# A minibinder for a Nocardia TY-Chap domain

The starting design was a 64-residue, three-helix binder directed at a TY-Chap domain-containing protein from Nocardia.

Target: MDTLGTLVERTLERTLVGYDRRAVIASVDTPSQYVQWRTFGRSEIPDGLSVEVSDPGRLSRTRWWRRRAEDGALPALPLTEDQVATLAHLGFRRGRPGYRCDVAVATTDHDQVADLLVIVLQDVLDVTHPVQVTVEVF

Starting design: MDDYLEKLEEYLEDFSPRVRDKAIKLYEKLYRKSQENGGLSEEQIFYVVLHEADYYEDELEELE

Folding the sequences together gives this model.
């Protein structure tokens, strides 16, 4: 039986050892909500991960999106203040777009990185079980 | 109710042509992977790609 932790650990491992350097874990029920990460560094073993959490409220560049938000017809809700506060407590900063946290892989236990990802999924995105998400590595 | 690729193209009208091309290519890549292996839905792909288009455009502004 797969747990959320097992799903995250497997996905993280695929990005650390393969050619695909990027992963998305996206909510099935709320398709605009996802956590993603990408590896960075010049070696075959990456120096770190850039972890990003989506925030549909940061998609304000297009006039079409802004008009739908103003009319109350926005198909995806922005992150709430409580979600943003939780991200801040976890070390995420407001990025462009969304929220970002960089993690040094060479000096950080992979289990600690997996734990962070699980906490984000559980405490920010209300994901507690693998059936709630779709995963892609690319 | 419309094709998510069509929606994406409408949203990308305000983006530079270079970013638009990169975003559409990413959509096609993720869509192909979804069809081959059962991955992200078109709606999930739409949000991921649109978010990345915003990121790509921001990166270009920093270089200029």
């Amino acid at each position: 039986m797969d747990t959320l932790g097992t799903l995250v650990e497997r996905t993280l491992e695929r990005t650390l050892v393969g050619y695909d350097r990027r992963a998305v874990i996206a909510s099935v029920d709320t398709p605009s909500q996802y956590v993603q990460w990408r590896t960075f560094g010049r070696s075959e073993i990456p120096d770190g991960l850039s972890v990003e959490v989506s925030d549909p409220g940061r998609l304000s560049r297009t006039r079409w999106w802004r008009r739908r938000a103003e009319d109350g017809a926005l198909p995806a809700l922005p992150l709430t203040e409580d979600q943003v506060a939780t991200l801040a407590h976890l070390g995420f900063r407001r990025g462009r777009p969304g929220y970002r946290c960089d993690v040094a892989v060479a000096t950080t236990d992979h289990d600690q990185v997996a734990d962070l990802l699980v906490i984000v999924l559980q405490d920010v995105l209300d994901v507690t079980h693998p059936v709630q998400v779709t995963v892609e590595v690319f | 109710m419309d094709d998510y690729l069509e929606k994406l193209e409408e949203y990308l009208e305000d983006f530079s042509p270079r970013v638009r091309d990169k975003a559409i290519k990413l959509y096609e890549k993720l869509y192909r992977k979804s069809q081959e292996n059962g991955g992200l839905s078109e709606e999930q792909i739409f949000y991921v790609v649109l978010h990345e288009a915003d990121y790509y455009e921001d990166e270009l502004e920093e270089l200029e």

Helix 3 made most of the contacts, running from target Pro31 past Tyr34 to Pro97. Helix 1 and the following loop met the target from Arg61 to Trp65, while helix 2 rested on target Glu136 and Phe138. All structures and outcomes here were computed rather than measured, and may not reflect real binding. Substituted residues always belong to the binder.

## Helix 3 and the neighboring helix 1

A variant with tyrosine in place of Phe15, glutamate in place of Lys33, arginine in place of Glu43 and glutamate in place of Asp54 was predicted to bind far more weakly than the starting design. The original residues had touched target Arg61, Thr62, Glu136, Phe138 and Pro31. Glutamate at 33 could have repelled target Glu136, but no reliable pose emerged to check this.

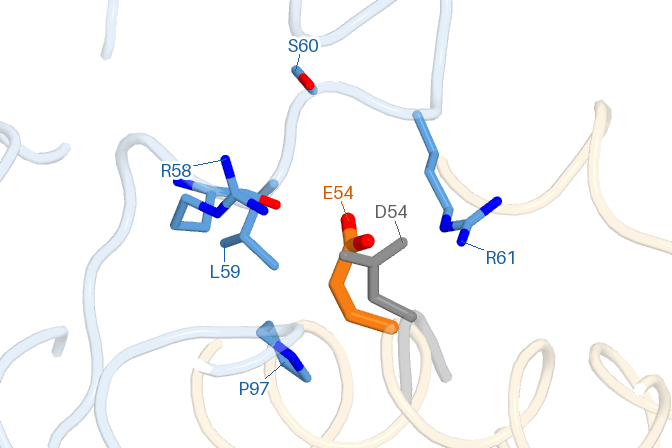
Glutamate in place of Asp54, overlaid on the earlier pose near target Leu59, Arg61 and Pro97, with the old side chain gray, the new one orange and target residues blue. The close-ups each come from a single predicted structure, whose polar contacts are dashed; the description keeps to bonds found in a majority of the models.

With leucine in place of Lys7 and phenylalanine in place of Tyr47, the modelled interaction gained strength over the starting design. Leu7 reached target Leu74, whereas lysine had made no lasting contact. Phe47 stayed against target Pro31, Ser32 and Ala76, though it left Trp65. Both substitutions removed polar groups, which plausibly suited this greasy patch, and both were kept.

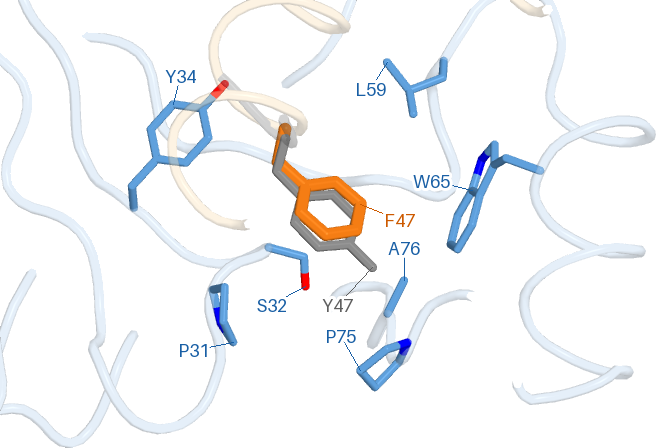
Phenylalanine in place of Tyr47, near target Pro31, Ser32 and Ala76.

Given phenylalanine in place of Tyr11 and glycine in place of Gln44, the binder was expected to badly underperform the best design so far. Its placement became uncertain. Tyr11 had hydrogen-bonded to target Ser60 and Arg61, and Gln44 to the backbone of target Ala26 and Ser27. Neither new side chain could supply such bonds, and glycine also tends to destabilize helices.

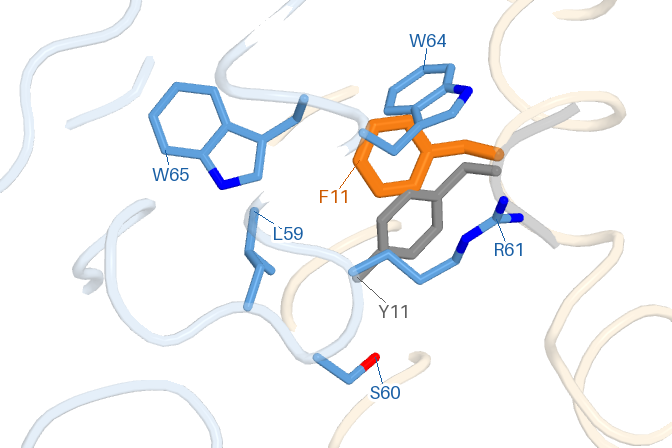
Phenylalanine in place of Tyr11, overlaid on the earlier pose near target Ser60, Arg61 and Trp64.

With lysine in place of Leu12, alanine in place of Leu40, asparagine in place of Glu43 and isoleucine in place of His51, the predicted hold was looser than that of the best design so far. The binder shifted, and Asn43 moved to target Trp64 and Arg68. His51 had hydrogen-bonded to target Tyr34 and the Asp55 backbone, whereas Ile51 lay against target Gln36, Glu52 and Arg100. Losing that polar anchor may have contributed.

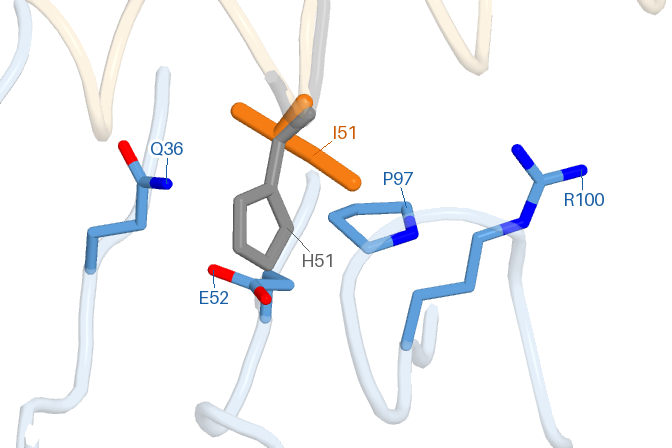
Isoleucine in place of His51, with the old binder overlaid on the new pose, near target Gln36, Glu52 and Arg100.

Calculations indicated that tyrosine in place of Phe15, leucine in place of Phe47 and tyrosine in place of His51 together strongly disfavored complex formation. No dependable pose was found. Tyrosine may have been too large for the histidine's site, though the other substitutions could equally have been responsible.

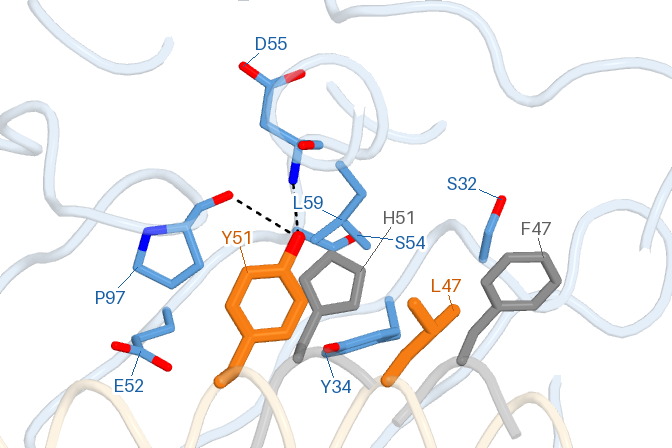
Tyrosine in place of His51 and leucine in place of Phe47, near target Ser32, Tyr34 and Asp55.

A variant with phenylalanine in place of Tyr11, alanine in place of Leu50, valine in place of Asp54 and lysine in place of Tyr55 was predicted to bind more strongly than the best design so far. Positions 11 and 54 gave up hydrogen bonds to target Ser60. Phe11 settled against target Leu59, Thr62 and Trp64, Val54 against Pro97, and Ala50 still reached Leu59. Lys55 formed a salt bridge with target Glu52, which tyrosine could not do. All four were carried forward. Phe11 was tolerated here, casting suspicion on Gly44 in the earlier pair.

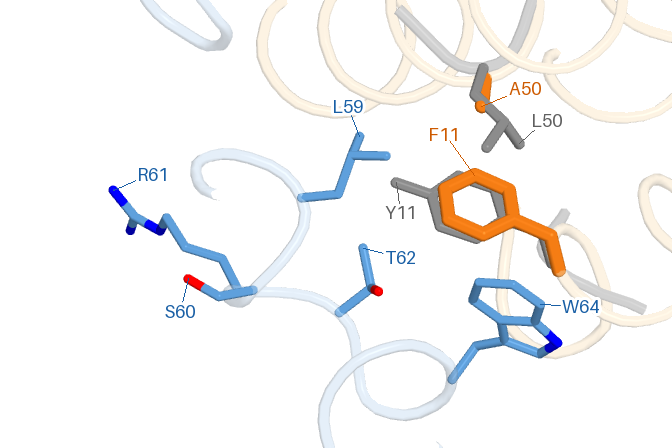
Phenylalanine in place of Tyr11 and alanine in place of Leu50, near target Leu59, Thr62 and Trp64.

## The first loop and the charged end of helix 3

With serine in place of Asp14 and arginine in place of Glu52, the modelled interaction lost much of its strength against the best design so far. The pose was unresolved. Asp14 had paired with target Arg63, and binder Glu52 with target Arg22 and Arg38, so the charge reversal probably brought like charges together.

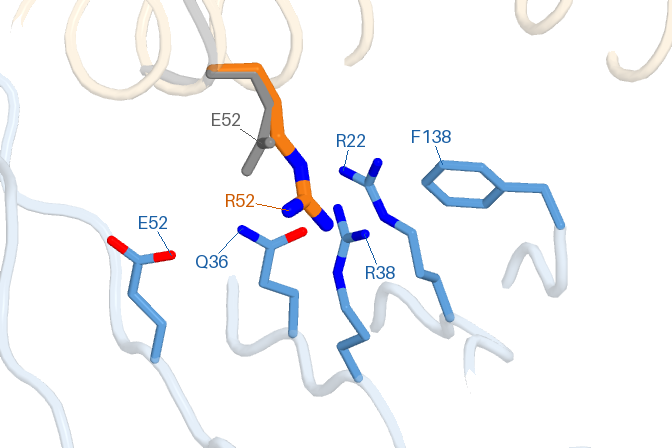
Arginine in place of binder Glu52, overlaid on the earlier pose near target Arg22, Gln36 and Arg38.

With only asparagine in place of Phe15, the binder was expected to perform far worse than the best design so far. It had no convincing pose. The ring's modest contact with target Thr62 hardly explained this, so it may also have supported the binder's own fold.

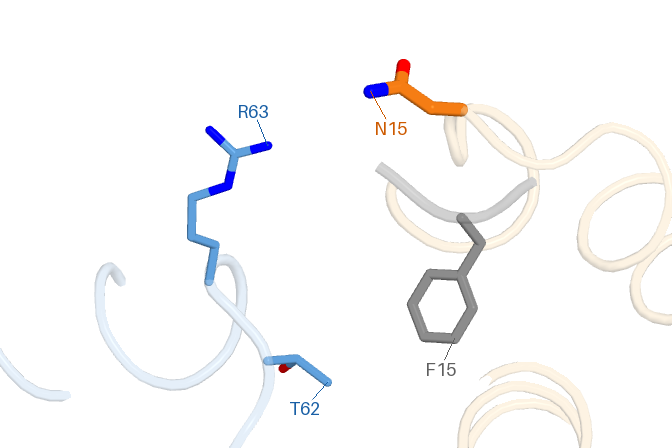
Asparagine in place of Phe15, overlaid on the earlier pose near target Thr62 and Arg63.

Judged against the best design so far, a variant with tyrosine in place of Glu52, isoleucine in place of Val54 and asparagine in place of Lys55 had a looser predicted hold. Tyr52 only grazed target Arg22, and Asn55 made a hydrogen bond to target Glu52 instead of a salt bridge. Ile54 added contact with target Arg96, apparently too little to offset the lost charge pairs.

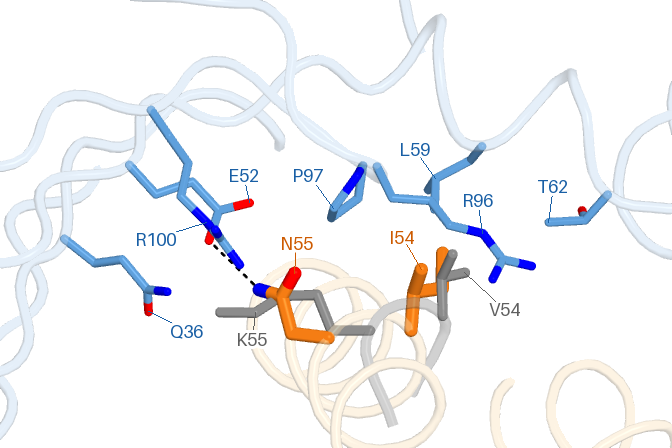
Asparagine in place of Lys55 and isoleucine in place of Val54, near target Glu52, Arg96 and Pro97.

Leucine in place of Asp58 was computed to be roughly neutral toward complex formation. It still lay against target Arg96 without the salt bridge, suggesting that this charge pair was dispensable. Aspartate was retained.

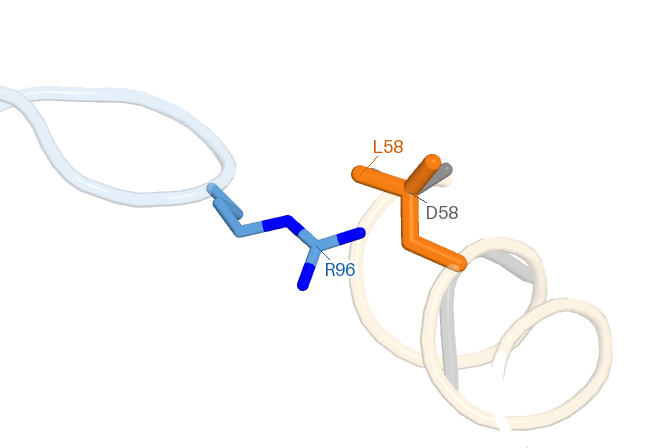
Leucine in place of Asp58, beside target Arg96.

A variant with tryptophan in place of Phe15, serine in place of Ala50 and arginine in place of Lys55 was predicted to bind on par with the best design so far, and was not adopted. Ser50 still touched target Leu59. Arg55 preserved the bridge to target Glu52 but approached the like-charged Arg38. Trp15 made no consistent target contact, which fitted a structural role for a large nonpolar ring there.

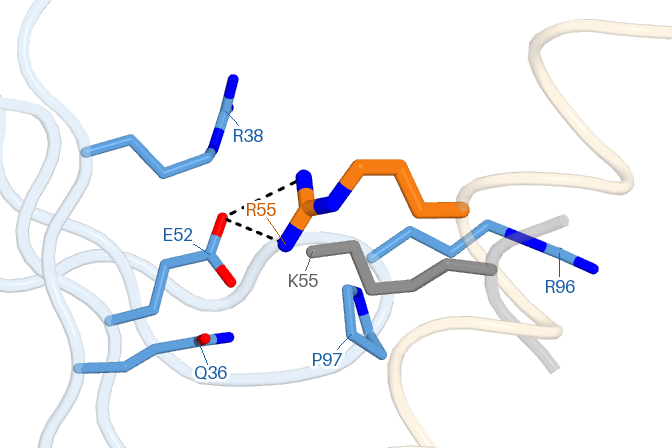
Arginine in place of Lys55, near target Arg38, Glu52 and Pro97.

## The flanking helices

With isoleucine in place of Glu10 and glutamine in place of Leu26, the modelled interaction lost strength against the best design so far. Position 10 gave up its salt bridge to target Arg68, and position 26 its nonpolar contact with target Phe138. Either loss could have mattered.

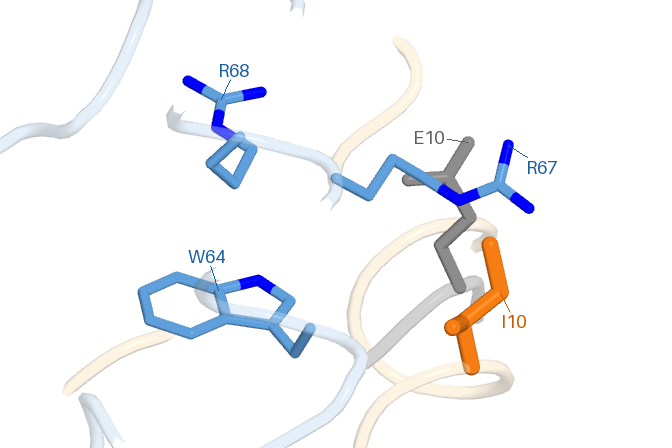
Isoleucine in place of Glu10, near target Trp64, Arg67 and Arg68.

With aspartate in place of Asn37, the binder was expected to outperform the best design so far. Its own contacts did not explain this, since Asp37 sat near the like-charged target Glu136. The effect may have been indirect: Leu40 reached target Val24, Gln44 hydrogen-bonded to target Thr134, and Phe46 met target Leu74. The substitution was kept.

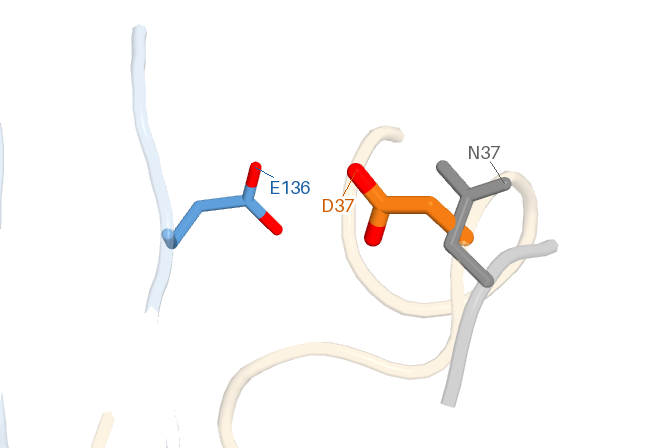
Aspartate in place of Asn37, near target Glu136.

With isoleucine in place of Leu30, lysine in place of Tyr31 and alanine in place of Leu63, the predicted hold was firmer than that of the best design so far. Ile30 stayed on target Phe138, and the other two positions had no regular target contact before or after. Binder Ser34 gained hydrogen bonds to target Glu136 and Leu40 reached target Val135, perhaps because helix 2 seated more closely. All three were carried forward.

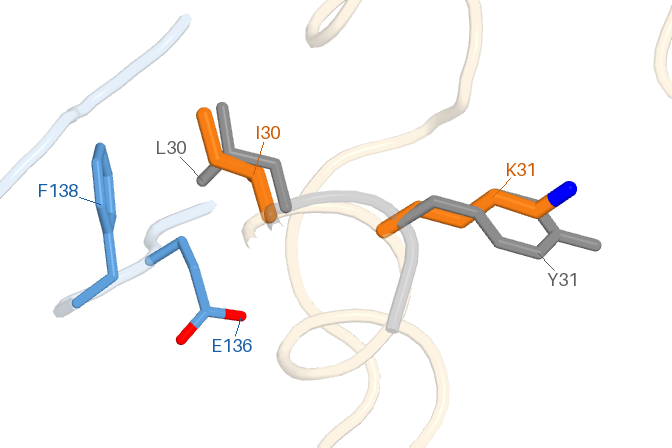
Isoleucine in place of Leu30 and lysine in place of Tyr31, with target Glu136 and Phe138.

## Contacts around target Pro31 and Trp65

Calculations indicated that glutamine in place of Lys33, asparagine in place of Phe47 and isoleucine in place of Val54 together disfavored complex formation. Gln33 lost the salt bridge to target Asp20 but hydrogen-bonded to Glu136, while Ile54 kept valine's partners. The smaller, polar Asn47 no longer reached target Leu59, Trp65 or Leu74, and binder Phe46 also left the latter two. This thinning of the hydrophobic cluster was the likeliest cause.

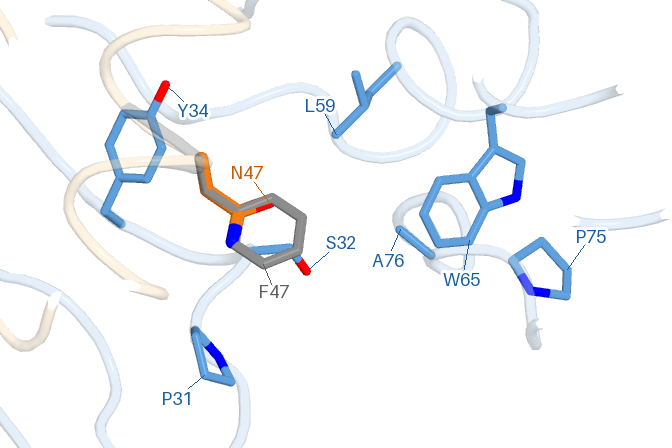
Asparagine in place of Phe47, near target Pro31, Leu59 and Trp65.

A variant with histidine in place of Glu10, leucine in place of Phe11, lysine in place of Gln44 and arginine in place of Ala50 was predicted to bind far more weakly than the best design so far. It could not be placed reliably. Positions 10 and 11 had covered target Trp64, Gln44 had bonded to the target backbone, and arginine put bulk and charge beside target Leu59. Their effects could not be separated.

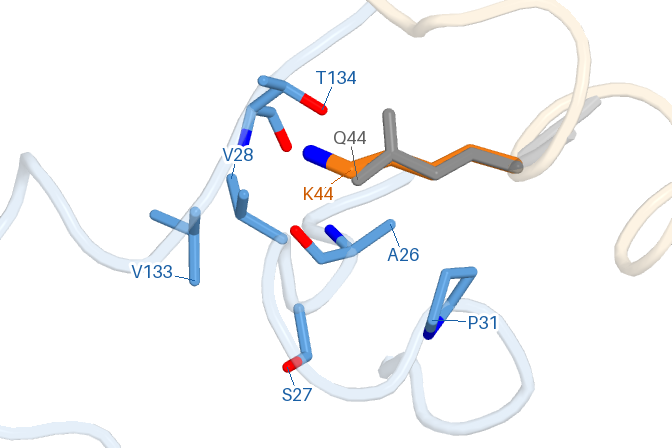
Lysine in place of Gln44, overlaid on the earlier pose near target Ala26, Ser27 and Thr134.

## What the predictions favor

The best design overall carried Leu7, Phe11, Ile30, Lys31, Asp37, Phe47, Ala50, Val54, Lys55 and Ala63. It had a confidently modelled interface and was predicted to bind far better than the starting design.

Final design: MDDYLELLEEFLEDFSPRVRDKAIKLYEKIKRKSQEDGGLSEEQIFFVVAHEAVKYEDELEEAE

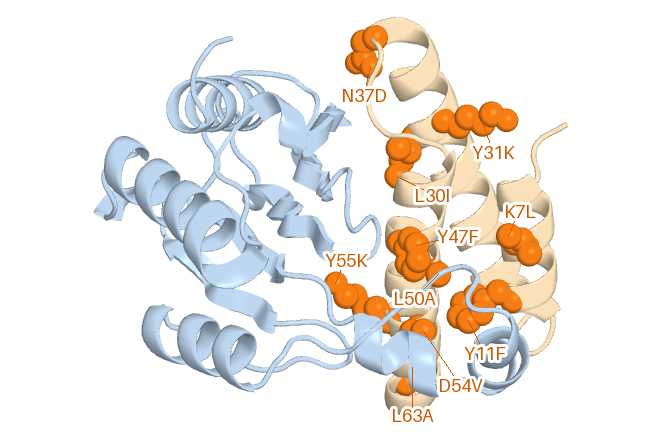
The final complex, with the target pale blue, the binder pale orange and side chains that differ from the start as orange spheres.

The predictions favored phenylalanines at binder positions 11, 46 and 47, with leucine at 7, covering target Pro31, Leu59, Trp64, Trp65 and Leu74. A small residue at 50 and valine at 54 fitted alongside. Aliphatic residues at 26, 30 and 40 suited the target strand from Thr134 to Phe138, and aspartate at 37 helped for unclear reasons.

The favored polar contacts joined Gln44 to the backbone of target Ala26 and Ser27, His51 to target Tyr34, binder Glu52 to target Arg22, and a positive residue at 55 to target Glu52. Charge at 58 appeared optional.

The clearest thing to avoid was a small polar residue in place of the ring at 15. Variants that replaced Lys33, Gln44, His51 or binder Glu52, or removed the ring at 47, also had weaker predicted binding, although each carried other substitutions as well.